Researcher: The target is a UspA domain-containing protein from Mesangiospermae: MAAAEEAAGGGGGGGSSPGKRPVMVVGIDDSEHSYYALEWTLQHFFAPGQPQQYRLAVLTAKPPASSVIGIAGIGAAELLPTVEADLKRTAARVMDRAKGLCAEVADVSYEAIEGDARGVICEAVDRHHAEILVIGCHGYSKWKRAVLGSVSDYCTHHAHCTVMVVKRPKHNH

The starting design is a 75-residue minibinder: GLKTYLLKVFEPPEERILLKAIAEAEGEEDEDEDDAFPTTIIISSHDHEALRRFIKEFLSIIKSHNEEVNIQLLN

This is the structural model for those sequences.
Amino acid sequence: MAAAEEAAGGGGGGGSSPGKRPVMVVGIDDSEHSYYALEWTLQHFFAPGQPQQYRLAVLTAKPPASSVIGIAGIGAAELLPTVEADLKRTAARVMDRAKGLCAEVADVSYEAIEGDARGVICEAVDRHHAEILVIGCHGYSKWKRAVLGSVSDYCTHHAHCTVMVVKRPKHNH
Amino acid sequence: GLKTYLLKVFEPPEERILLKAIAEAEGEEDEDEDDAFPTTIIISSHDHEALRRFIKEFLSIIKSHNEEVNIQLLN
């Protein structure tokens, strides 16, 4: 985890510093709709050569292996190391792709946090004092209204900031 | 509902722009196959002032990109 530069100086109250920009949190997983949401956000809010109004924090949740195995009690402990390794590989893959997408963003952090995505994301919003949370979703409604998934629906009701949900265009692979 | 919310949060010019964008996204019967949806952006906030600031910024960005976007506000 990259530590924020903590100035030990204690004397400075300047409000014009770039280090005081508000935080935008983008929550992603290993889905094309979440990568689309990150890309869309980068293109519109973090365009190269433009002043950045936000600091970017990219976040993914890694569910605990025990929650992925579910209620299968018999033999579950024997599967934990394998499932845990697979979950870690998935989280690493998500973060690697995010780092590739954000290569030109000057002030970005990356977090892979163990836990349920709904709680992890809302906790991160509070911890970063984020002003904006971005979540991707896929929708298949023919009524031109996006259908919220469980994570995006939860966050629109519980996150303590403005939430922007980005729905991938239907004709875009 | 939504119209009342916009009147409470935004000045008339901004409210009209948002209502027009939302009406175009929601009210237009789309006879062109529904398979070709543009990007949809859903915005929610419990802090009216924060929402107002973000919407103004968001609309400015969308206009500068000349991009077709469906916009929805959650109540």

How does it sit?

Modeller: All structures and outcomes here are computed, not measured. The binder's second strand pairs with a target strand, T40, I42 and S44 making backbone hydrogen bonds to target K167, V165 and V163. Binder I41, with F54, F58, I61 and I62 from the second helix, covers a hydrophobic patch including target W40, F45 and M164. This design is the parent sequence until a variant betters it.

Researcher: In the binder's pairing strand, I43 grazes target T162 and V163, while S44 hydrogen-bonds to target T156. Is predicted binding diminished in the I43G+S44M variant?

Modeller: Yes, greatly, and no reliable pose emerges. Glycine may loosen the strand, or methionine may fit poorly; the two effects cannot be separated.

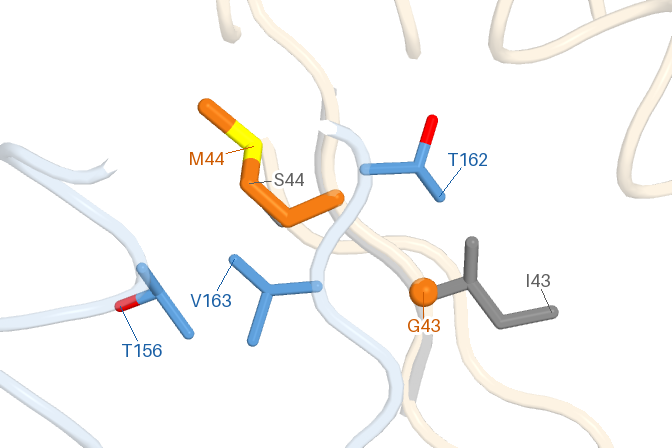
I43G+S44M by target T156, T162 and V163, with old side chains gray, new ones orange and target residues blue. In every panel, a dashed line is a polar contact in that particular model; the discussion ignores those that don't recur across predictions.

Researcher: Binder I41 rests against target W40, M164 and V166, and third-strand Q72 hydrogen-bonds to target K144's backbone. How does I41M+Q72N rate?

Modeller: It is predicted to hurt. Methionine keeps the same neighbours, but N72 loses the bond, and new contacts elsewhere do not compensate. Asparagine may be too short, or flexible methionine less suited to the strand.

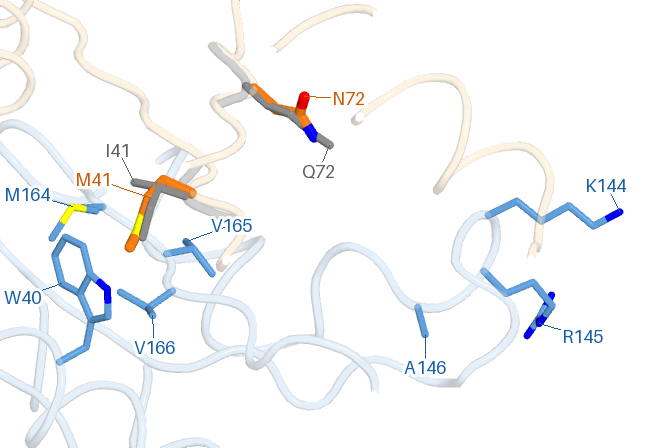
I41M+Q72N with target W40, K144, M164 and V166.

Researcher: Binder F58 lies against target W40 and M164; loop residue L74 brushes target L148. What happens to affinity with F58Y+L74R?

Modeller: Predicted affinity falls sharply, and the binder cannot be placed confidently. Burying a hydroxyl in the hydrophobic patch is a plausible cause, though arginine may contribute.

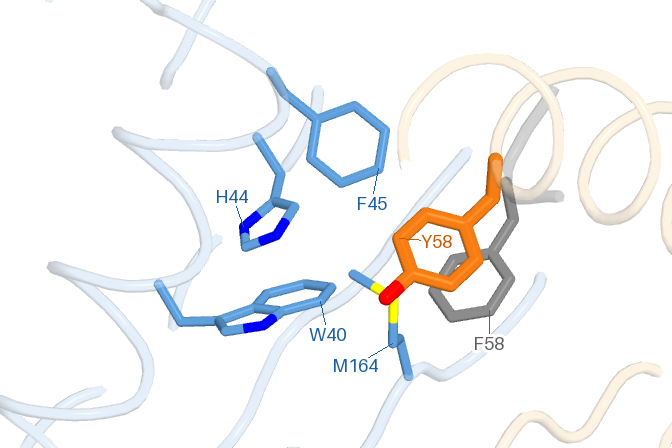
F58Y among target W40, H44, F45 and M164.

Researcher: On the binder's strand, T39 contacts target Y36 and W40, and S44 bonds to target T156. Is T39N+S44Y favourable or unfavourable?

Modeller: Unfavourable, as modelled. N39 still bonds to target Y36 but trades W40 for P169, while Y44 touches T156 without the hydrogen bond. Either loss could matter.

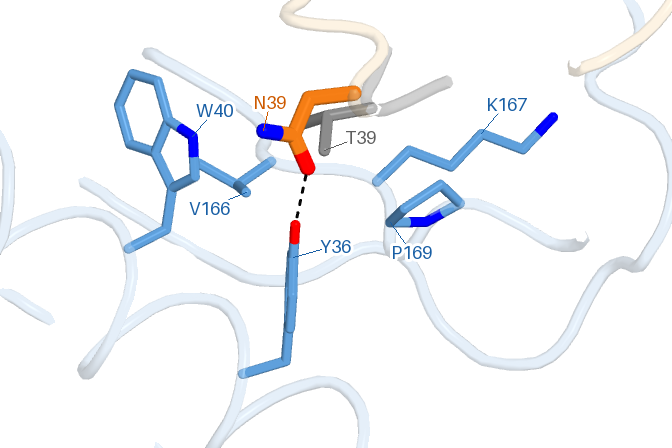
T39N with target Y36, W40 and P169.

Researcher: On the binder's second helix, E57 hydrogen-bonds to target Y54, and I61 meets target H44 and F45. Does E57M+I61H diminish predicted binding?

Modeller: Yes, severely. M57 moves to target F45, while H61 leaves it and bonds to H44's backbone. The pose shifts, and binder F58, I62 and H65 lose contacts. A polar histidine probably disrupts the helix's hydrophobic face.

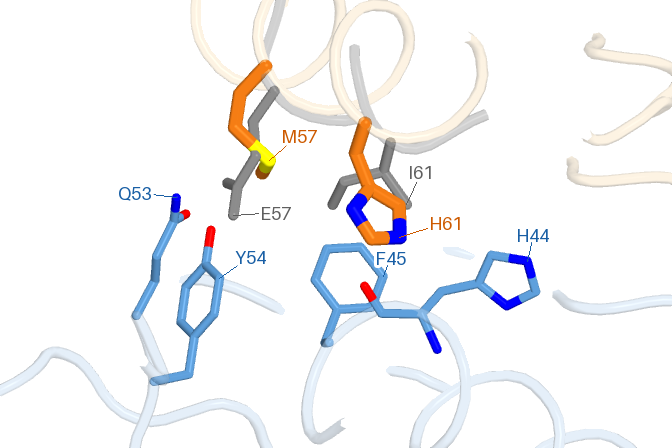
E57M+I61H beside target H44, F45, Q53 and Y54.

Researcher: Binder I43 skims target T162 and V163, and E57 bonds to target Y54. Does I43V+E57H help, hurt or stay neutral?

Modeller: It looks neutral in the prediction. The pose shifts, with H57 touching target F45 and Y54 and bonding to Q53. Valine, branched like isoleucine, likely preserves the strand.

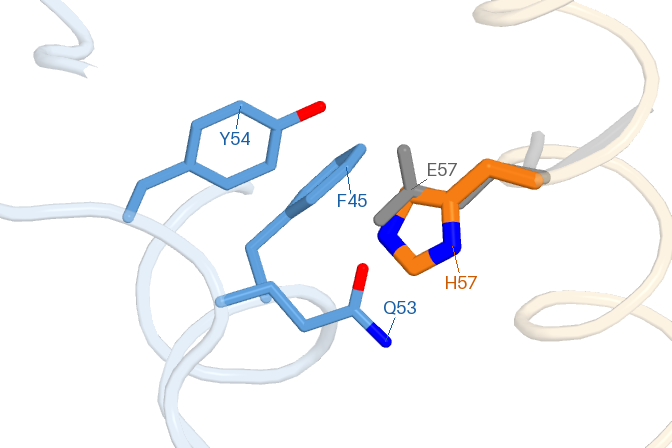
E57H with target F45, Q53 and Y54.

Researcher: Binder loop residues D34 and P38 lightly touch target K142 and P169, respectively. What does D34S+P38A do to affinity?

Modeller: Computed affinity rises, and this becomes the parent sequence. Neither new residue makes much contact, but binder A36 and F37 now engage target H171, and binder H46 bonds to target H157's backbone. Removing proline may let the loop settle, though serine could share the credit.

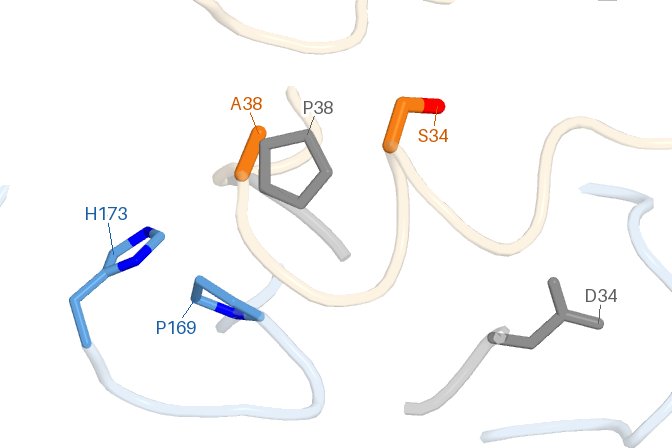
D34S+P38A near target P169 and H173, with the old binder overlaid on the new pose.

Researcher: Binder loop residue E31 has no stable partner; strand residue I42 leans on target A146 and V165. Is E31D+I42T favourable or unfavourable?

Modeller: Neither; predicted binding is similar, so the parent sequence stays. T42 loses the packing but retains the backbone bond to V165, which seems to matter more.

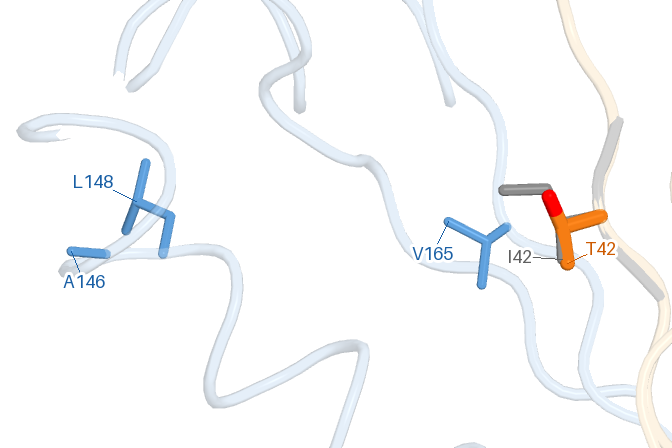
I42T with target A146, L148 and V165.

Researcher: Binder S44 and E57 bond to target T156 and Y54, respectively. Is modelled binding diminished in S44D+E57V?

Modeller: Yes. D44 keeps only its backbone bond to target V163, and V57 touches target Q53 instead. Aspartate may sit badly near a backbone carbonyl, and valine suits helices poorly.

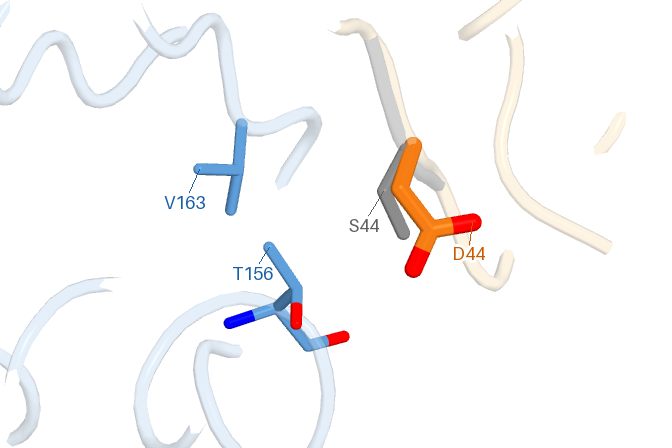
S44D beside target T156 and V163.

Researcher: Binder loop residue F37 rests on target H171, and S44 bonds to target T156. How does F37D+S44K rate?

Modeller: Neutral, by prediction. D37 only grazes target P169, and binder A36 also lets go of H171. K44 lies against T156 without the hydrogen bond, so that bond appears dispensable. The contacts do not explain why these losses are tolerated.

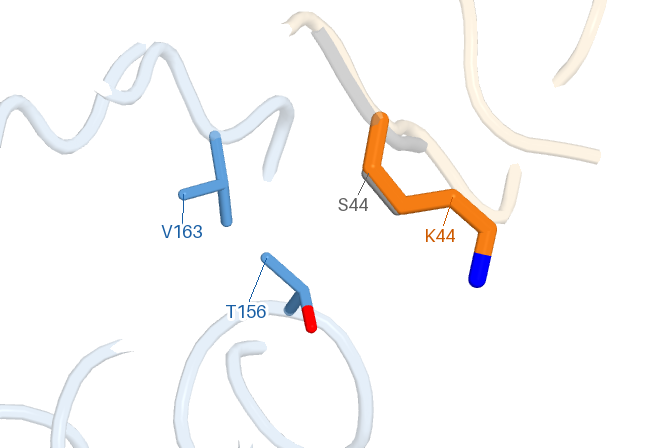
S44K beside target T156 and V163.

Researcher: Binder loop residue E29 makes no lasting contact, whereas E57 bonds to target Y54. What happens to affinity with E29A+E57G?

Modeller: Expected affinity holds steady. Neither new residue engages the target, while binder F58 gains target F45. This suggests that losing the Y54 bond does not by itself explain the earlier declines.

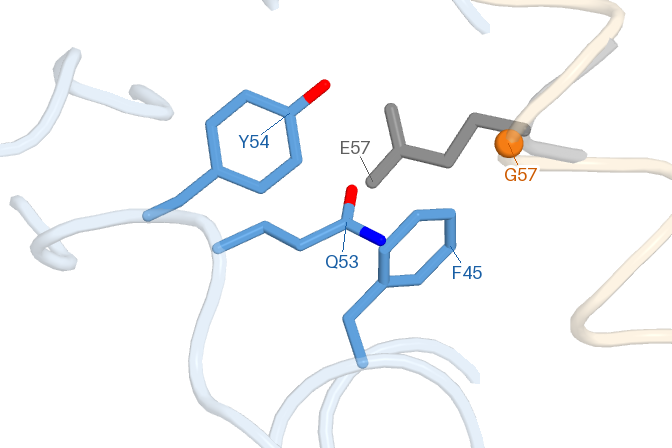
E57G with target F45, Q53 and Y54.

Researcher: Binder E11 and N66 sit in loops, without steady target contacts. Is E11P+N66G favourable or unfavourable?

Modeller: Favourable in the prediction, and both mutations join the parent sequence. Neither makes lasting contact, but binder L2, V9 and E28 gain target H157, W40 and H171, respectively, while binder I42 and S44 lose packing. Proline may stiffen its loop, and glycine may ease the turn after the helix.

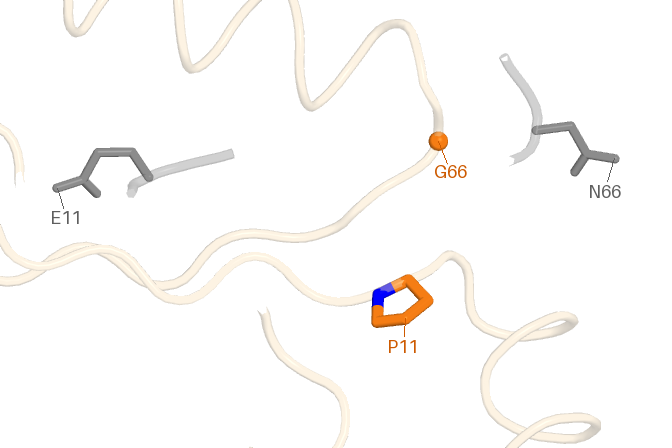
E11P+N66G, with the old binder overlaid on the new pose and no target residue near enough to draw.

Researcher: In the binder's acidic loop, E28 hydrogen-bonds to target H171 and H173, and E33 has no regular partner. Does E28I+E33D diminish predicted binding?

Modeller: No, it is about the same. I28 still touches H171, and D33 forms a salt bridge with target K170, perhaps offsetting the lost bonds.

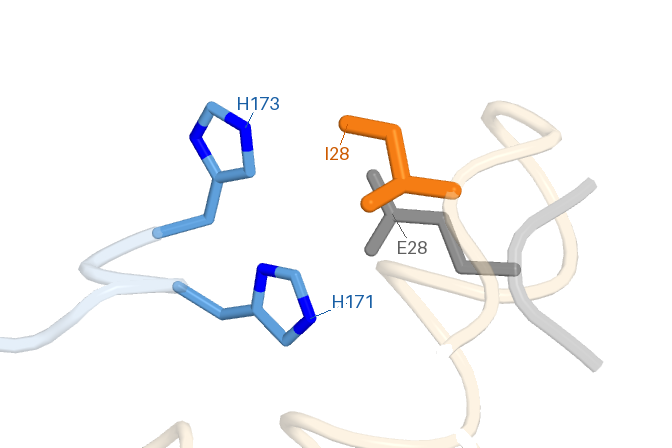
E28I with target H171 and H173.

Researcher: Binder E31 lacks a steady contact, and L51, in the second helix, just reaches target T162. Does E31M+L51R help, hurt or stay neutral?

Modeller: It is predicted to hurt. M31 brushes target K144, and R51 still grazes T162. Some older contacts return, but those just gained by binder L2, V9 and E28 disappear. Arginine might disturb the binder's own packing.

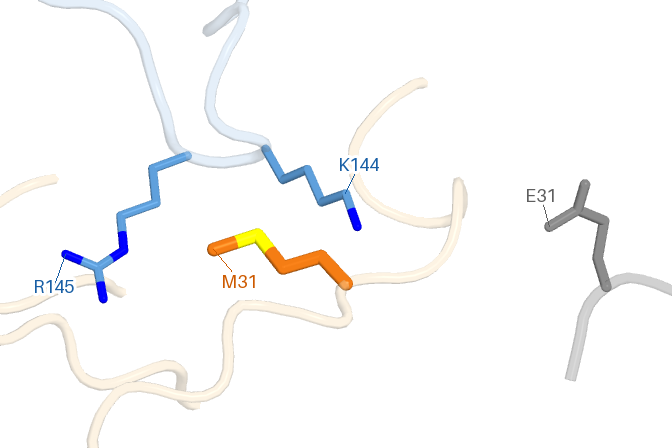
E31M near target K144 and R145, with the old binder overlaid on the new pose.

Researcher: Binder E26, in the first helix, skims target H173, and strand residue S45 hydrogen-bonds to target T162. What happens to affinity with E26H+S45N?

Modeller: Modelled affinity holds steady. H26 remains peripheral and N45 keeps the bond, so either small polar side chain seems to serve there.

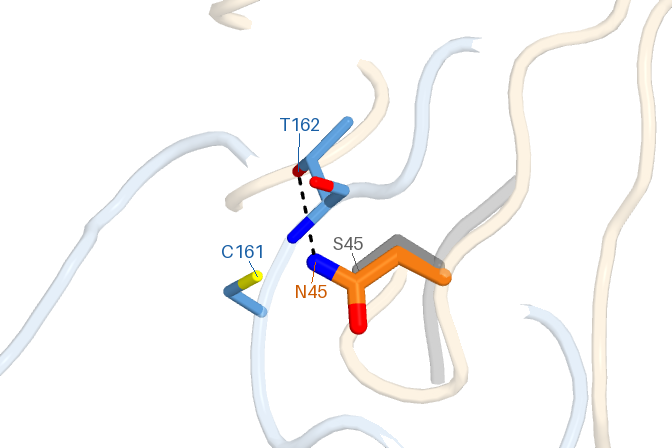
S45N beside target C161 and T162.

Researcher: Which design ranks best overall?

Modeller: The one carrying E11P+D34S+P38A+N66G, with a confident interface and far better predicted binding than the start: GLKTYLLKVFPPPEERILLKAIAEAEGEEDEDESDAFATTIIISSHDHEALRRFIKEFLSIIKSHGEEVNIQLLN

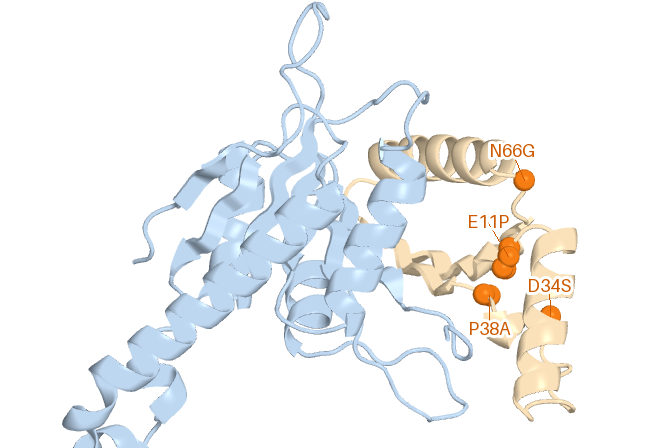
The final complex, with the target pale blue, the binder pale orange and side chains differing from the start as orange spheres.

Researcher: What does this target want from a binder?

Modeller: The predictions favour a strand pairing with target V163, V165 and K167 through the backbone of binder positions 44, 42 and 40. Beside it, they favour hydrophobic side chains over target W40, F45 and M164: aliphatic at binder 41, 61 and 62, aromatic at 54 and 58. Small polar residues at binder 39 and 45 supply hydrogen bonds, while 57 is fairly tolerant. The binder loop pairs S34 with A38 and P11 with G66 appear to help indirectly.

Because mutations come in pairs, individual blame is uncertain. Still, the predictions caution against polar groups at binder 58 or 61, glycine at 43, aspartate at 44 and arginine at 51.